The target is 3,4-dihydroxy-2-butanone-4-phosphate synthase from Pseudonocardiaceae, an enzyme of riboflavin biosynthesis. The site combines largely hydrophobic strand residues with loops that offer backbone groups and charged side chains.

Target sequence: MVASPVTWAVPVIDLAPQAGAAVLALGRPEPVVLIDSQADLAALVLAAGAAEPSTVAVLVRHTSGFLCAAMPPQVPDRLRIPVSPARDLRPRDIEFGISVDAVGTGTGISAAARATTFRRLADPAAVPGDFTRPGHVITVRVLTAHLPPVTLPGAAVALVRATGGEPVAAYGHLVSERDPTGLAGAREAREFARREGLTAVSTAELVERGPSLAAAVRP

The starting design, a helical minibinder of 64 residues: SEIEELIRKLKEAIESKKKKGIQFALYQLIFHMAHNGAEEEELESVYEFIRENGVEKELEDYFS

A model of the two together, with the target as the first chain:
């Protein structure tokens, strides 16, 4: 298995074509509606390296306002961002870390401040001193690079990896408009995506493209 | 405290028997704990409450 300090074992992933529109949308940049039909949940996702005040504001508006950065463990390890004690409740492939703000963002909570924090988390030159702890972006470690992903945060990272950018995904869970005390399900999330003109993709669609010619000819 | 208020909201959600409401309340509680660095005793109380009320699966499905 070949790996680098800032990536999982495979530096580039190539998703099957049904995910292509979502990968392109992240690159524009636009938020993507990521839907887990099995769990009946959805998230809004951005490539953290491309986060801007306007795109983060869309996440703030349509989620609970608690935003996460999902990433391979190598990123928060390099940045000295500790694991949160919620580990015992997780039977799956993620660990919450301590939240952060990028230094120089004032209170850290505005859409602009969090866009800066997301971009800083995705900056390969960032150092531990670039962040204060705690903050207003929750860090989430995705422990394996499974395809198809086994979690929503893992799926968010897989989408961002497919863009070729740094594998840090900004996300928040979509809140139901029909019942604002609860999360949106898959059907409501698809209706939201259509109404807002946003690309939707399901976690089940995040599978590897069939046997890669590039992988077959590489050493 | 803010955790006590979030636990109250989780109790209300559990009584409603709406999975999406329970998941939302759990999400808010976990976020609060992660954002504010909850004390070990508070964390243990929250974990015990989740286990005693049988909502571990709602939390697991939230992350799947």
């Amino acid at each position: 298995m070949v790996a680098s300090p800032v990536t999982w074992a495979v530096p580039v992933i190539d998703l099957a074509p049904q995910a292509g529109a979502a990968v392109l949308a992240l690159g524009r940049p636009e938020p993507v509606v990521l839907i887990d039909s099995q769990a009946d949940l959805a998230a809004l996702v951005l490539a953290a390296g491309a986060a801007e005040p306007s795109t983060v504001a869309v996440l703030v508006r349509h989620t609970s306002g608690f935003l996460c950065a999902a990433m391979p463990p190598q990123v928060p390890d390099r940045l000295r961002i500790p694991v949160s004690p919620a580990r015992d409740l997780r039977p799956r492939d993620i660990e919450f870390g301590i939240s952060v703000d990028a230094v120089g963002t004032g209170t850290g909570i505005s859409a602009a401040a969090r866009a800066t924090t997301f971009r800083r988390l995705a900056d390969p030159a960032a150092v531990p001193g670039d962040f204060t702890r705690p903050g207003h972006v929750i860090t989430v470690r995705v422990l394996t690079a499974h395809l198809p992903p086994v979690t929503l945060p893992g799926a968010a990272v897989a989408l961002v990896r497919a863009t070729g950018g740094e594998p840090v995904a900004a996300y928040g869970h979509l809140v139901s408009e029909r019942d604002p005390t609860g999360l949106a399900g898959a059907r409501e999330a698809r209706e939201f995506a259509r109404r807002e003109g946003l690309t939707a993709v399901s976690t089940a669609e995040l599978v590897e493209r069939g046997p890669s010619l590039a992988a077959a000819v590489r050493p | 405290s803010e955790i006590e208020e979030l636990i109250r909201k989780l109790k209300e959600a559990i009584e409603s028997k709406k999975k999406k409401g329970i998941q939302f309340a759990l999400y808010q509680l976990i976020f609060h704990m992660a954002h504010n660095g909850a004390e070990e005793e508070e964390l243990e109380s929250v974990y015990e409450f989740i286990r005693e009320n049988g909502v571990e699966k709602e939390l697991e499905d939230y992350f799947s």

All structures and changes in binding described here come from computation, not experiment. Each round mutates the current lead, which at first is the starting design.

## Round 1: K18R

Problem: What happens when K18R places arginine in a binder loop?

Solution: Predicted affinity is about the same, so the mutation is not kept. Lys18 only grazes target Asp179, whereas Arg18 forms a salt bridge with it and a hydrogen bond to target Thr181. Binder Phe24 loses contact with target Val175, which may offset those gains.

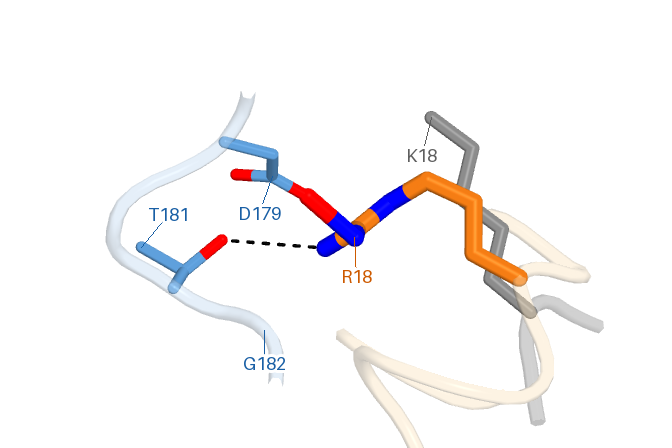
K18R with the old side chain in gray, the new one in orange, and target Asp179, Thr181 and Gly182 in blue. Here and below, any dashes link polar atoms that lie close in one sampled model; a bond that most other predictions lack is treated as absent in the text.

## Round 2: F24N/D61I

Problem: How does F24N/D61I, in helices 2 and 4, fare?

Solution: Predicted binding is essentially unchanged, and the current lead stays. Asn24 gives up the phenyl ring's contacts with target Ser64 and Val175 but hydrogen-bonds to the backbone of Thr181. Ile61 rests against target Leu41, which Asp61 hardly reaches, while binder Tyr62 loses its own Leu41 contact and its hydrogen bond to target His173. Gains and losses plausibly cancel.

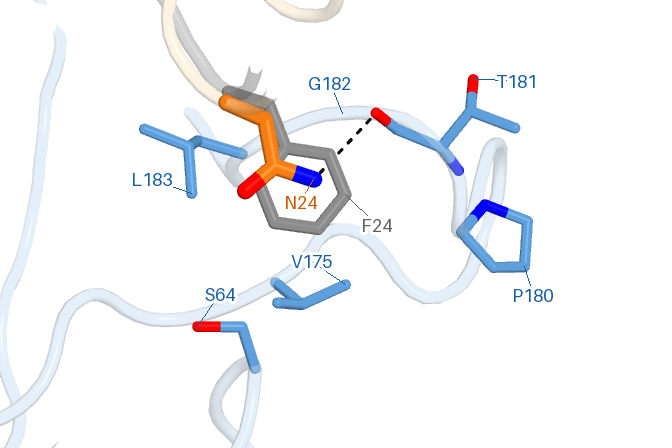
F24N beside target Ser64, Val175, Thr181 and Leu183.

## Round 3: H35N

Problem: What does H35N do in helix 2?

Solution: It leaves predicted affinity about level and is set aside. His35 touches target Gly135 and His136 and hydrogen-bonds to the Gly135 backbone. Asn35 bonds to target Ser99 instead, apparently an even trade of polar partners.

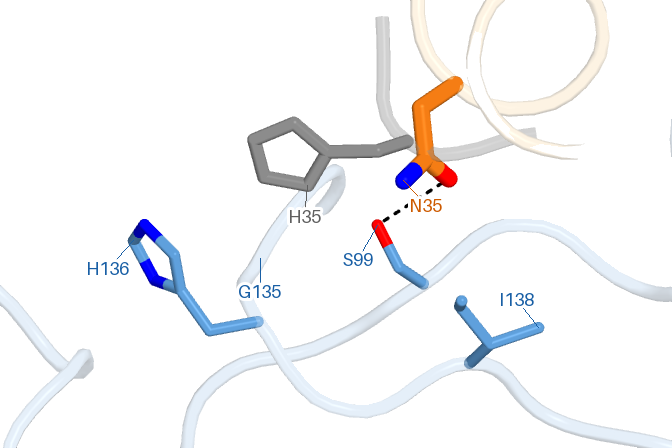
H35N with target Ser99, Gly135, His136 and Ile138.

## Round 4: K20T/A34P

Problem: How does the binder respond to K20T/A34P, both in helix 2?

Solution: Predicted affinity is much lower, and the pair is dropped. Lys20 makes a salt bridge with target Asp40, bonds to its backbone and lies along Leu41 and Leu183, while binder Ala34 has only marginal contact. The variant cannot be placed reliably. Threonine may be too short to replace lysine and proline may distort the helix, but the effects cannot be separated.

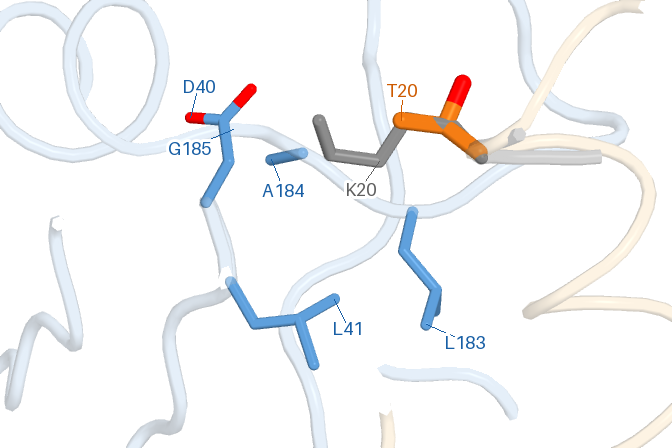
K20T near target Asp40, Leu41 and Leu183.

## Round 5: K20Y/Q23W

Problem: What follows when K20Y/Q23W adds two aromatic side chains to helix 2?

Solution: The pair is predicted to diminish binding and is not kept. Tyrosine lacks the charge that pairs Lys20 with target Asp40, and tryptophan adds bulk where Gln23 just brushes target Leu41 and Leu183. Either could matter, though the modelled complex is too uncertain to show new contacts.

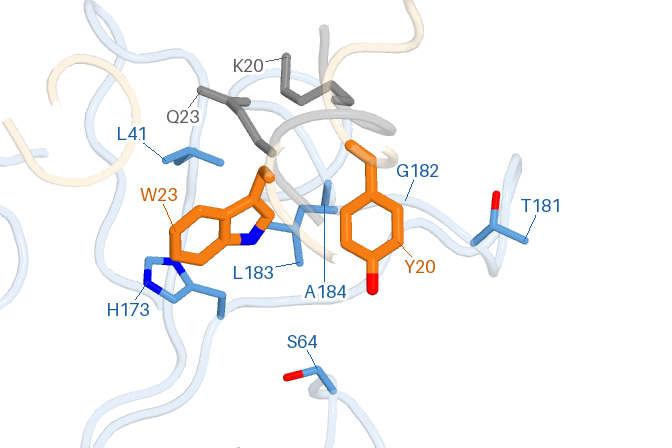
K20Y/Q23W with target Leu41, Ser64, His173 and Leu183.

## Round 6: K20W

Problem: What is the effect of K20W alone?

Solution: Predicted affinity falls sharply, so Lys20 stays. Again no dependable binding arrangement emerges, but this time the loss belongs to position 20. A slender, positively charged side chain probably suits the spot because it can pass along the target's leucines and reach Asp40.

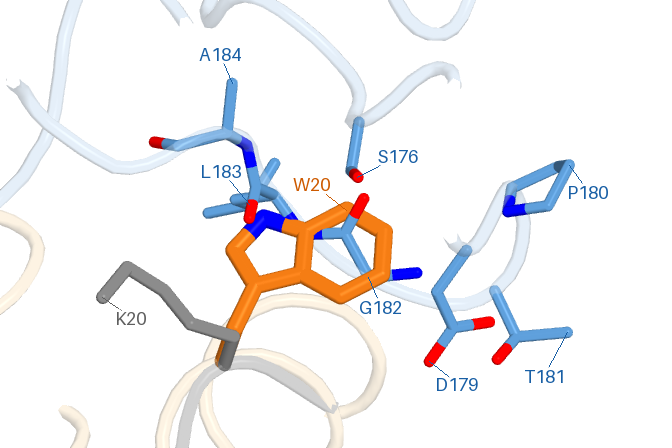
K20W, with the variant laid onto the earlier design's pose, near target Asp179, Thr181 and Leu183.

## Round 7: A34L

Problem: How does enlarging a helix 2 side chain with A34L turn out?

Solution: Predicted affinity is much higher, and this variant becomes the current lead. Ala34 scarcely reaches the target, whereas Leu34 settles against target Phe96 and Ile138, with a backbone hydrogen bond to Ser99. Leucine probably fills a hydrophobic space that alanine leaves open. Other contacts shift too, including a new hydrogen bond from binder Gln28 to target Ser64.

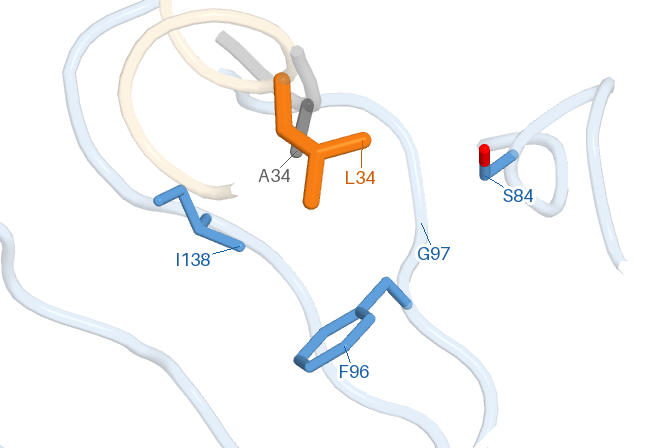
A34L among target Ser84, Phe96, Gly97 and Ile138.

## Round 8: H35A

Problem: With Leu34 in place, what does the neighboring mutation H35A do?

Solution: It is predicted to boost binding and is carried forward. His35 contacts target Phe66 and hydrogen-bonds to Gly135 and His136, while Ala35 retains only the backbone bond to target Ser99. The contacts do not explain the gain. Alanine may favor the helix or avoid the cost of burying a polar ring.

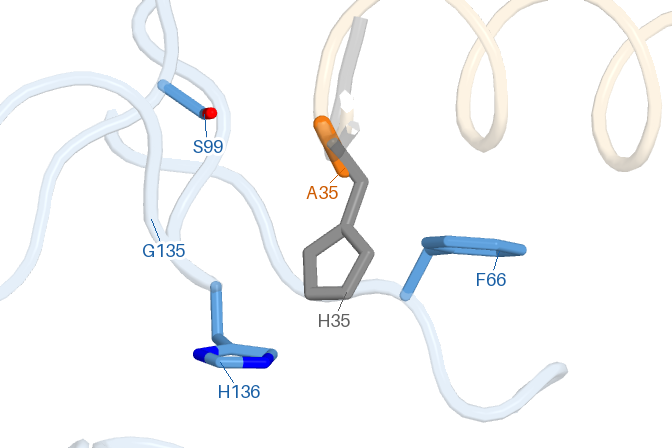
H35A with target Phe66, Ser99, Gly135 and His136.

## Round 9: L34K/F63I

Problem: What comes of L34K/F63I, in helices 2 and 4?

Solution: Predicted affinity is far lower, and neither mutation is kept. Lys34 reaches target Asp88 for a salt bridge but loses leucine's contact with Ile138. Ile63 meets target Arg92 instead of Pro91 and Phe96, the partners of binder Phe63. The new charge pair apparently cannot repay the lost hydrophobic packing, though either mutation could be responsible.

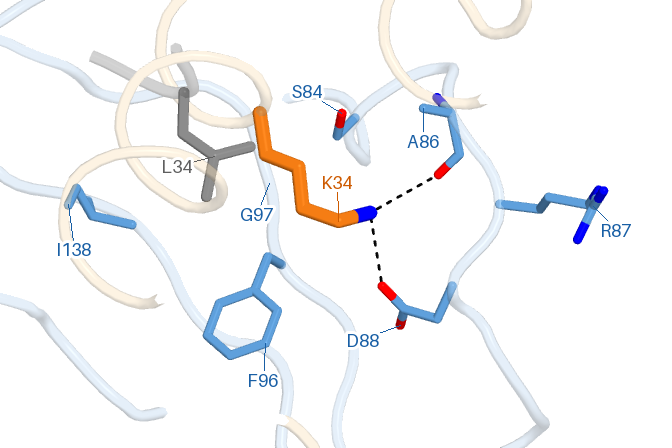
L34K with target Ala86, Asp88, Phe96 and Ile138.

## Round 10: G37P/E40A

Problem: How does G37P/E40A, in a loop and the following helix 3, affect the binder?

Solution: Predicted affinity is lower, so the current lead stands. Pro37 makes fuller contact with target Pro134 than glycine does, but Ala40 mostly loses the glutamate's contact with target Pro85. Proline may strain a turn that needs glycine's flexibility, although this pair does not isolate the cause.

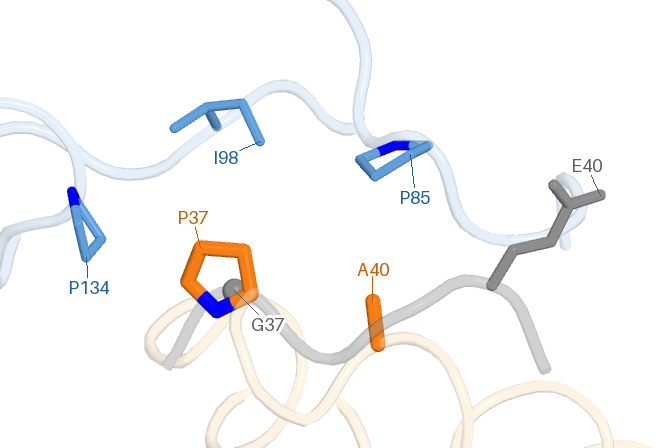
G37P/E40A, with the old binder laid onto the new pose, near target Pro85, Ile98 and Pro134.

## Round 11: F24I

Problem: What happens when F24I exchanges one hydrophobic residue for another in helix 2?

Solution: The swap is predicted to diminish binding greatly and is discarded. Ile24 keeps most of the ring's partners but loses target Thr181. Binder Gln28 also parts from target Ser64 and Phe66, and binder Ala35 from target Ser99. Since asparagine is tolerated in round 2, the trouble may be isoleucine's branching next to the backbone, which could shift how the helix sits.

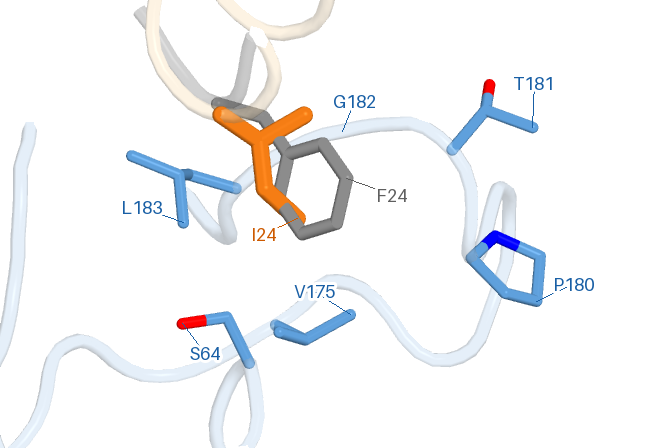
F24I beside target Ser64, Val175, Thr181 and Leu183.

## Round 12: G21R/L43F

Problem: What is the result of G21R/L43F, in helices 2 and 3?

Solution: Predicted affinity is higher, and both mutations enter the current lead. Where Gly21 has little contact, Arg21 forms a salt bridge with target Asp179 and a hydrogen bond to Thr181. Phe43 lies against target Ala86, as leucine does, and binder Ile30 gains contact with target Leu89. Charge pairing, fuller packing or both may contribute.

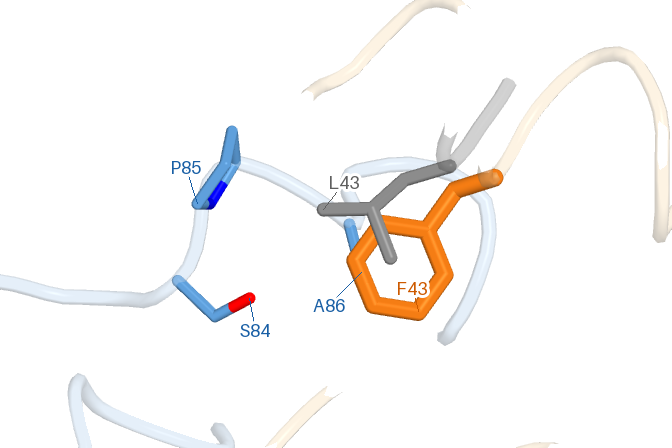
L43F with target Ser84, Pro85 and Ala86.

## Round 13: A35I/F63L

Problem: How does A35I/F63L, in helices 2 and 4, compare with the current lead?

Solution: Predicted binding is similar, and the pair is left behind. Ile35 adds contact with target His136 but loses the backbone bond to Ser99. Leu63 keeps target Phe96 and lets go of Pro91, and binder Lys20 loses its salt bridge. Position 35 appears to have room for a larger nonpolar group, with no evident benefit.

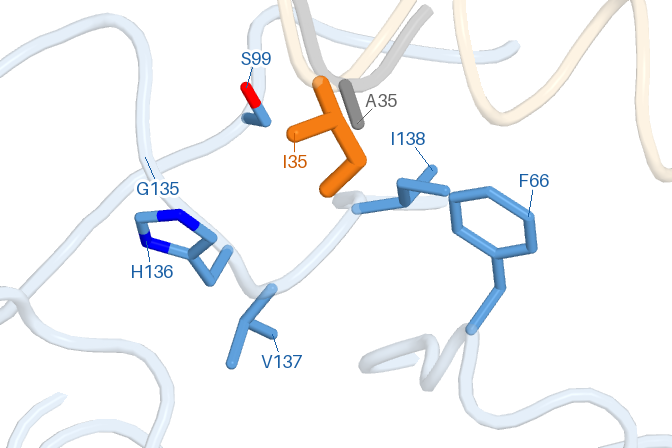
A35I with target Phe66, Ser99, His136 and Ile138.

## Round 14: R21E/F24Y

Problem: What if R21E/F24Y reverses a charge and adds a hydroxyl in helix 2?

Solution: Predicted affinity hardly moves, and the current lead remains. Glu21 replaces the salt bridge with a like charge near target Asp179. Tyr24 keeps the ring's contacts and adds target Ser64, while binder Arg51 pairs with target Asp88. Either these gains compensate, or the Arg21 salt bridge is worth little.

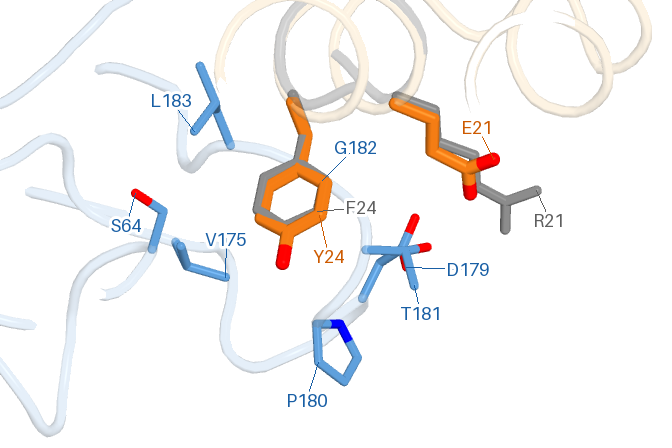
R21E/F24Y with target Ser64, Val175, Asp179 and Thr181.

## Round 15: Q23F

Problem: What does Q23F do in helix 2?

Solution: Predicted affinity is much lower, so Gln23 is retained. Glutamine skims target Leu41 and Leu183, but phenylalanine finds no lasting partner. Binder Lys20 loses its packing and backbone hydrogen bond with target Leu183, and binder Phe24 loses target Val175. The bulky ring seems to unsettle its neighbors, which would also fit the tryptophan result in round 5.

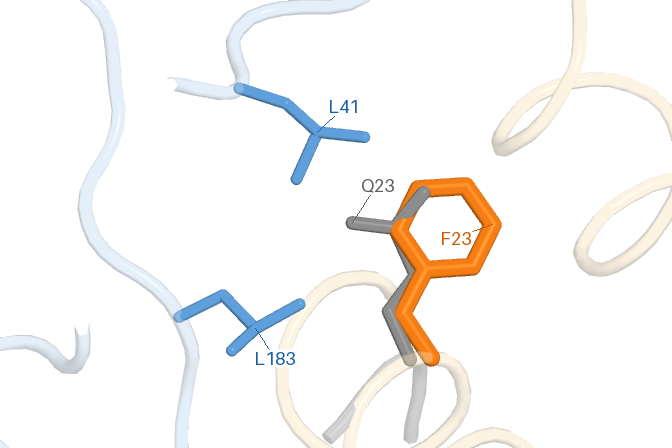
Q23F near target Leu41 and Leu183.

## Round 16: R8E

Problem: How does the charge reversal R8E in helix 1 fare?

Solution: It makes no appreciable difference to predicted binding and is not adopted. Neither arginine nor glutamate touches the target consistently here, which probably explains the indifference to charge.

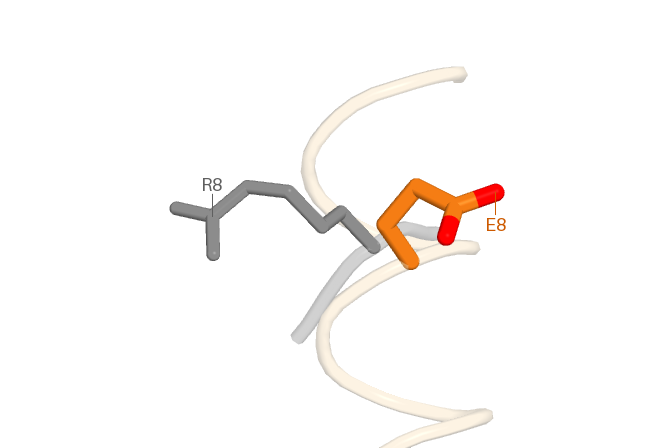
R8E, with no target residue close enough to be drawn.

## Round 17: Y62V/F63L

Problem: What happens when Y62V/F63L replaces two aromatic residues in helix 4?

Solution: The pair is predicted to boost binding and joins the current lead. Val62 gives up tyrosine's packing against target Leu41 and His173 and makes a backbone hydrogen bond with His173. Leu63 holds target Pro91 and Phe96 and adds Leu89. Binder Lys20 and Gln23 now meet target Leu41, and binder Glu44 pairs with target Arg87. Smaller side chains may let the binder settle more closely. F63L brings no net gain in round 13, which points to Val62 or the combination without proving either.

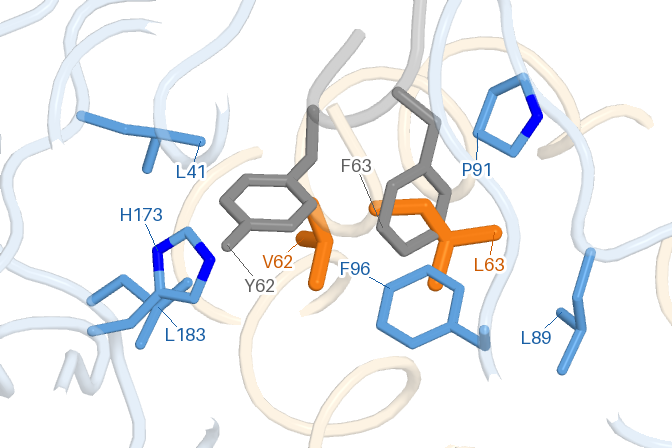
Y62V/F63L, with the old binder laid onto the new pose, among target Leu41, Leu89, Pro91, Phe96 and His173.

## Round 18: E40W

Problem: What is the effect of E40W in helix 3?

Solution: Predicted affinity stays roughly the same, and Glu40 is kept. Tryptophan gives up a salt bridge with target Arg87 and only brushes Pro85. That bridge may be dispensable, or offset by new contacts from binder Tyr27 and His32 to target His173 and Phe66, respectively.

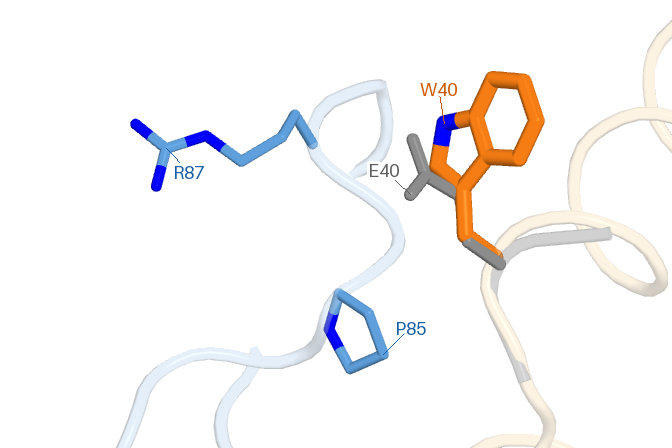
E40W near target Pro85 and Arg87.

## The resulting design

The best design is the round 17 variant, carrying G21R/A34L/H35A/L43F/Y62V/F63L. Its predicted affinity is much higher than that of the starting design, and its interface is modelled with confidence.

Final sequence: SEIEELIRKLKEAIESKKKKRIQFALYQLIFHMLANGAEEEEFESVYEFIRENGVEKELEDVLS

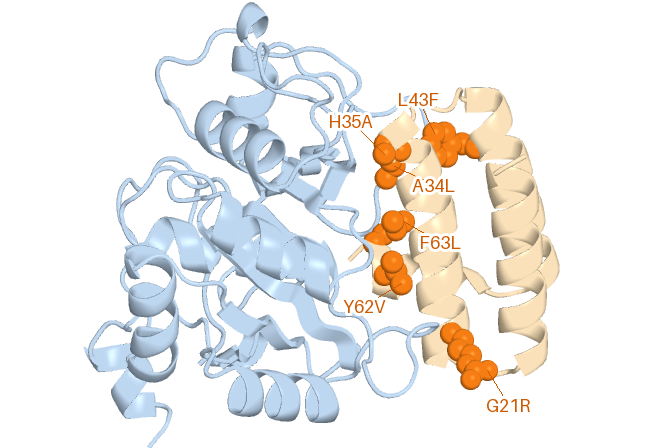
The whole final complex, with the target in pale blue, the binder in pale orange and side chains that differ from the start as orange spheres.

## What this target wants

The predictions favor an interface built around binder helix 2. Leucine at position 34, beside Phe31, covers the hydrophobic patch around target Phe96 and Ile138 and gives the clearest single gain. At position 35, alanine is preferred to histidine. Position 20 favors lysine, reaching target Asp40, and position 24 is well served by phenylalanine against target Val175 and Leu183, although tyrosine and asparagine are tolerated in paired mutations. Binder Tyr27 and Gln28, never varied here, hydrogen-bond to the target's Phe66 backbone and Ser64.

Around this core, the predictions favor Arg21 together with Phe43, and Val62 together with Leu63, placing nonpolar side chains against target Ala86, Leu89, Pro91 and Phe96. Peripheral salt bridges appear less important, since several come and go with little change in predicted affinity.

The predictions argue against replacing binder Lys20, putting a bulky aromatic at position 23 or using isoleucine at 24. With less certainty, because the mutations come in pairs, they also disfavor proline or lysine at 34 and proline at 37.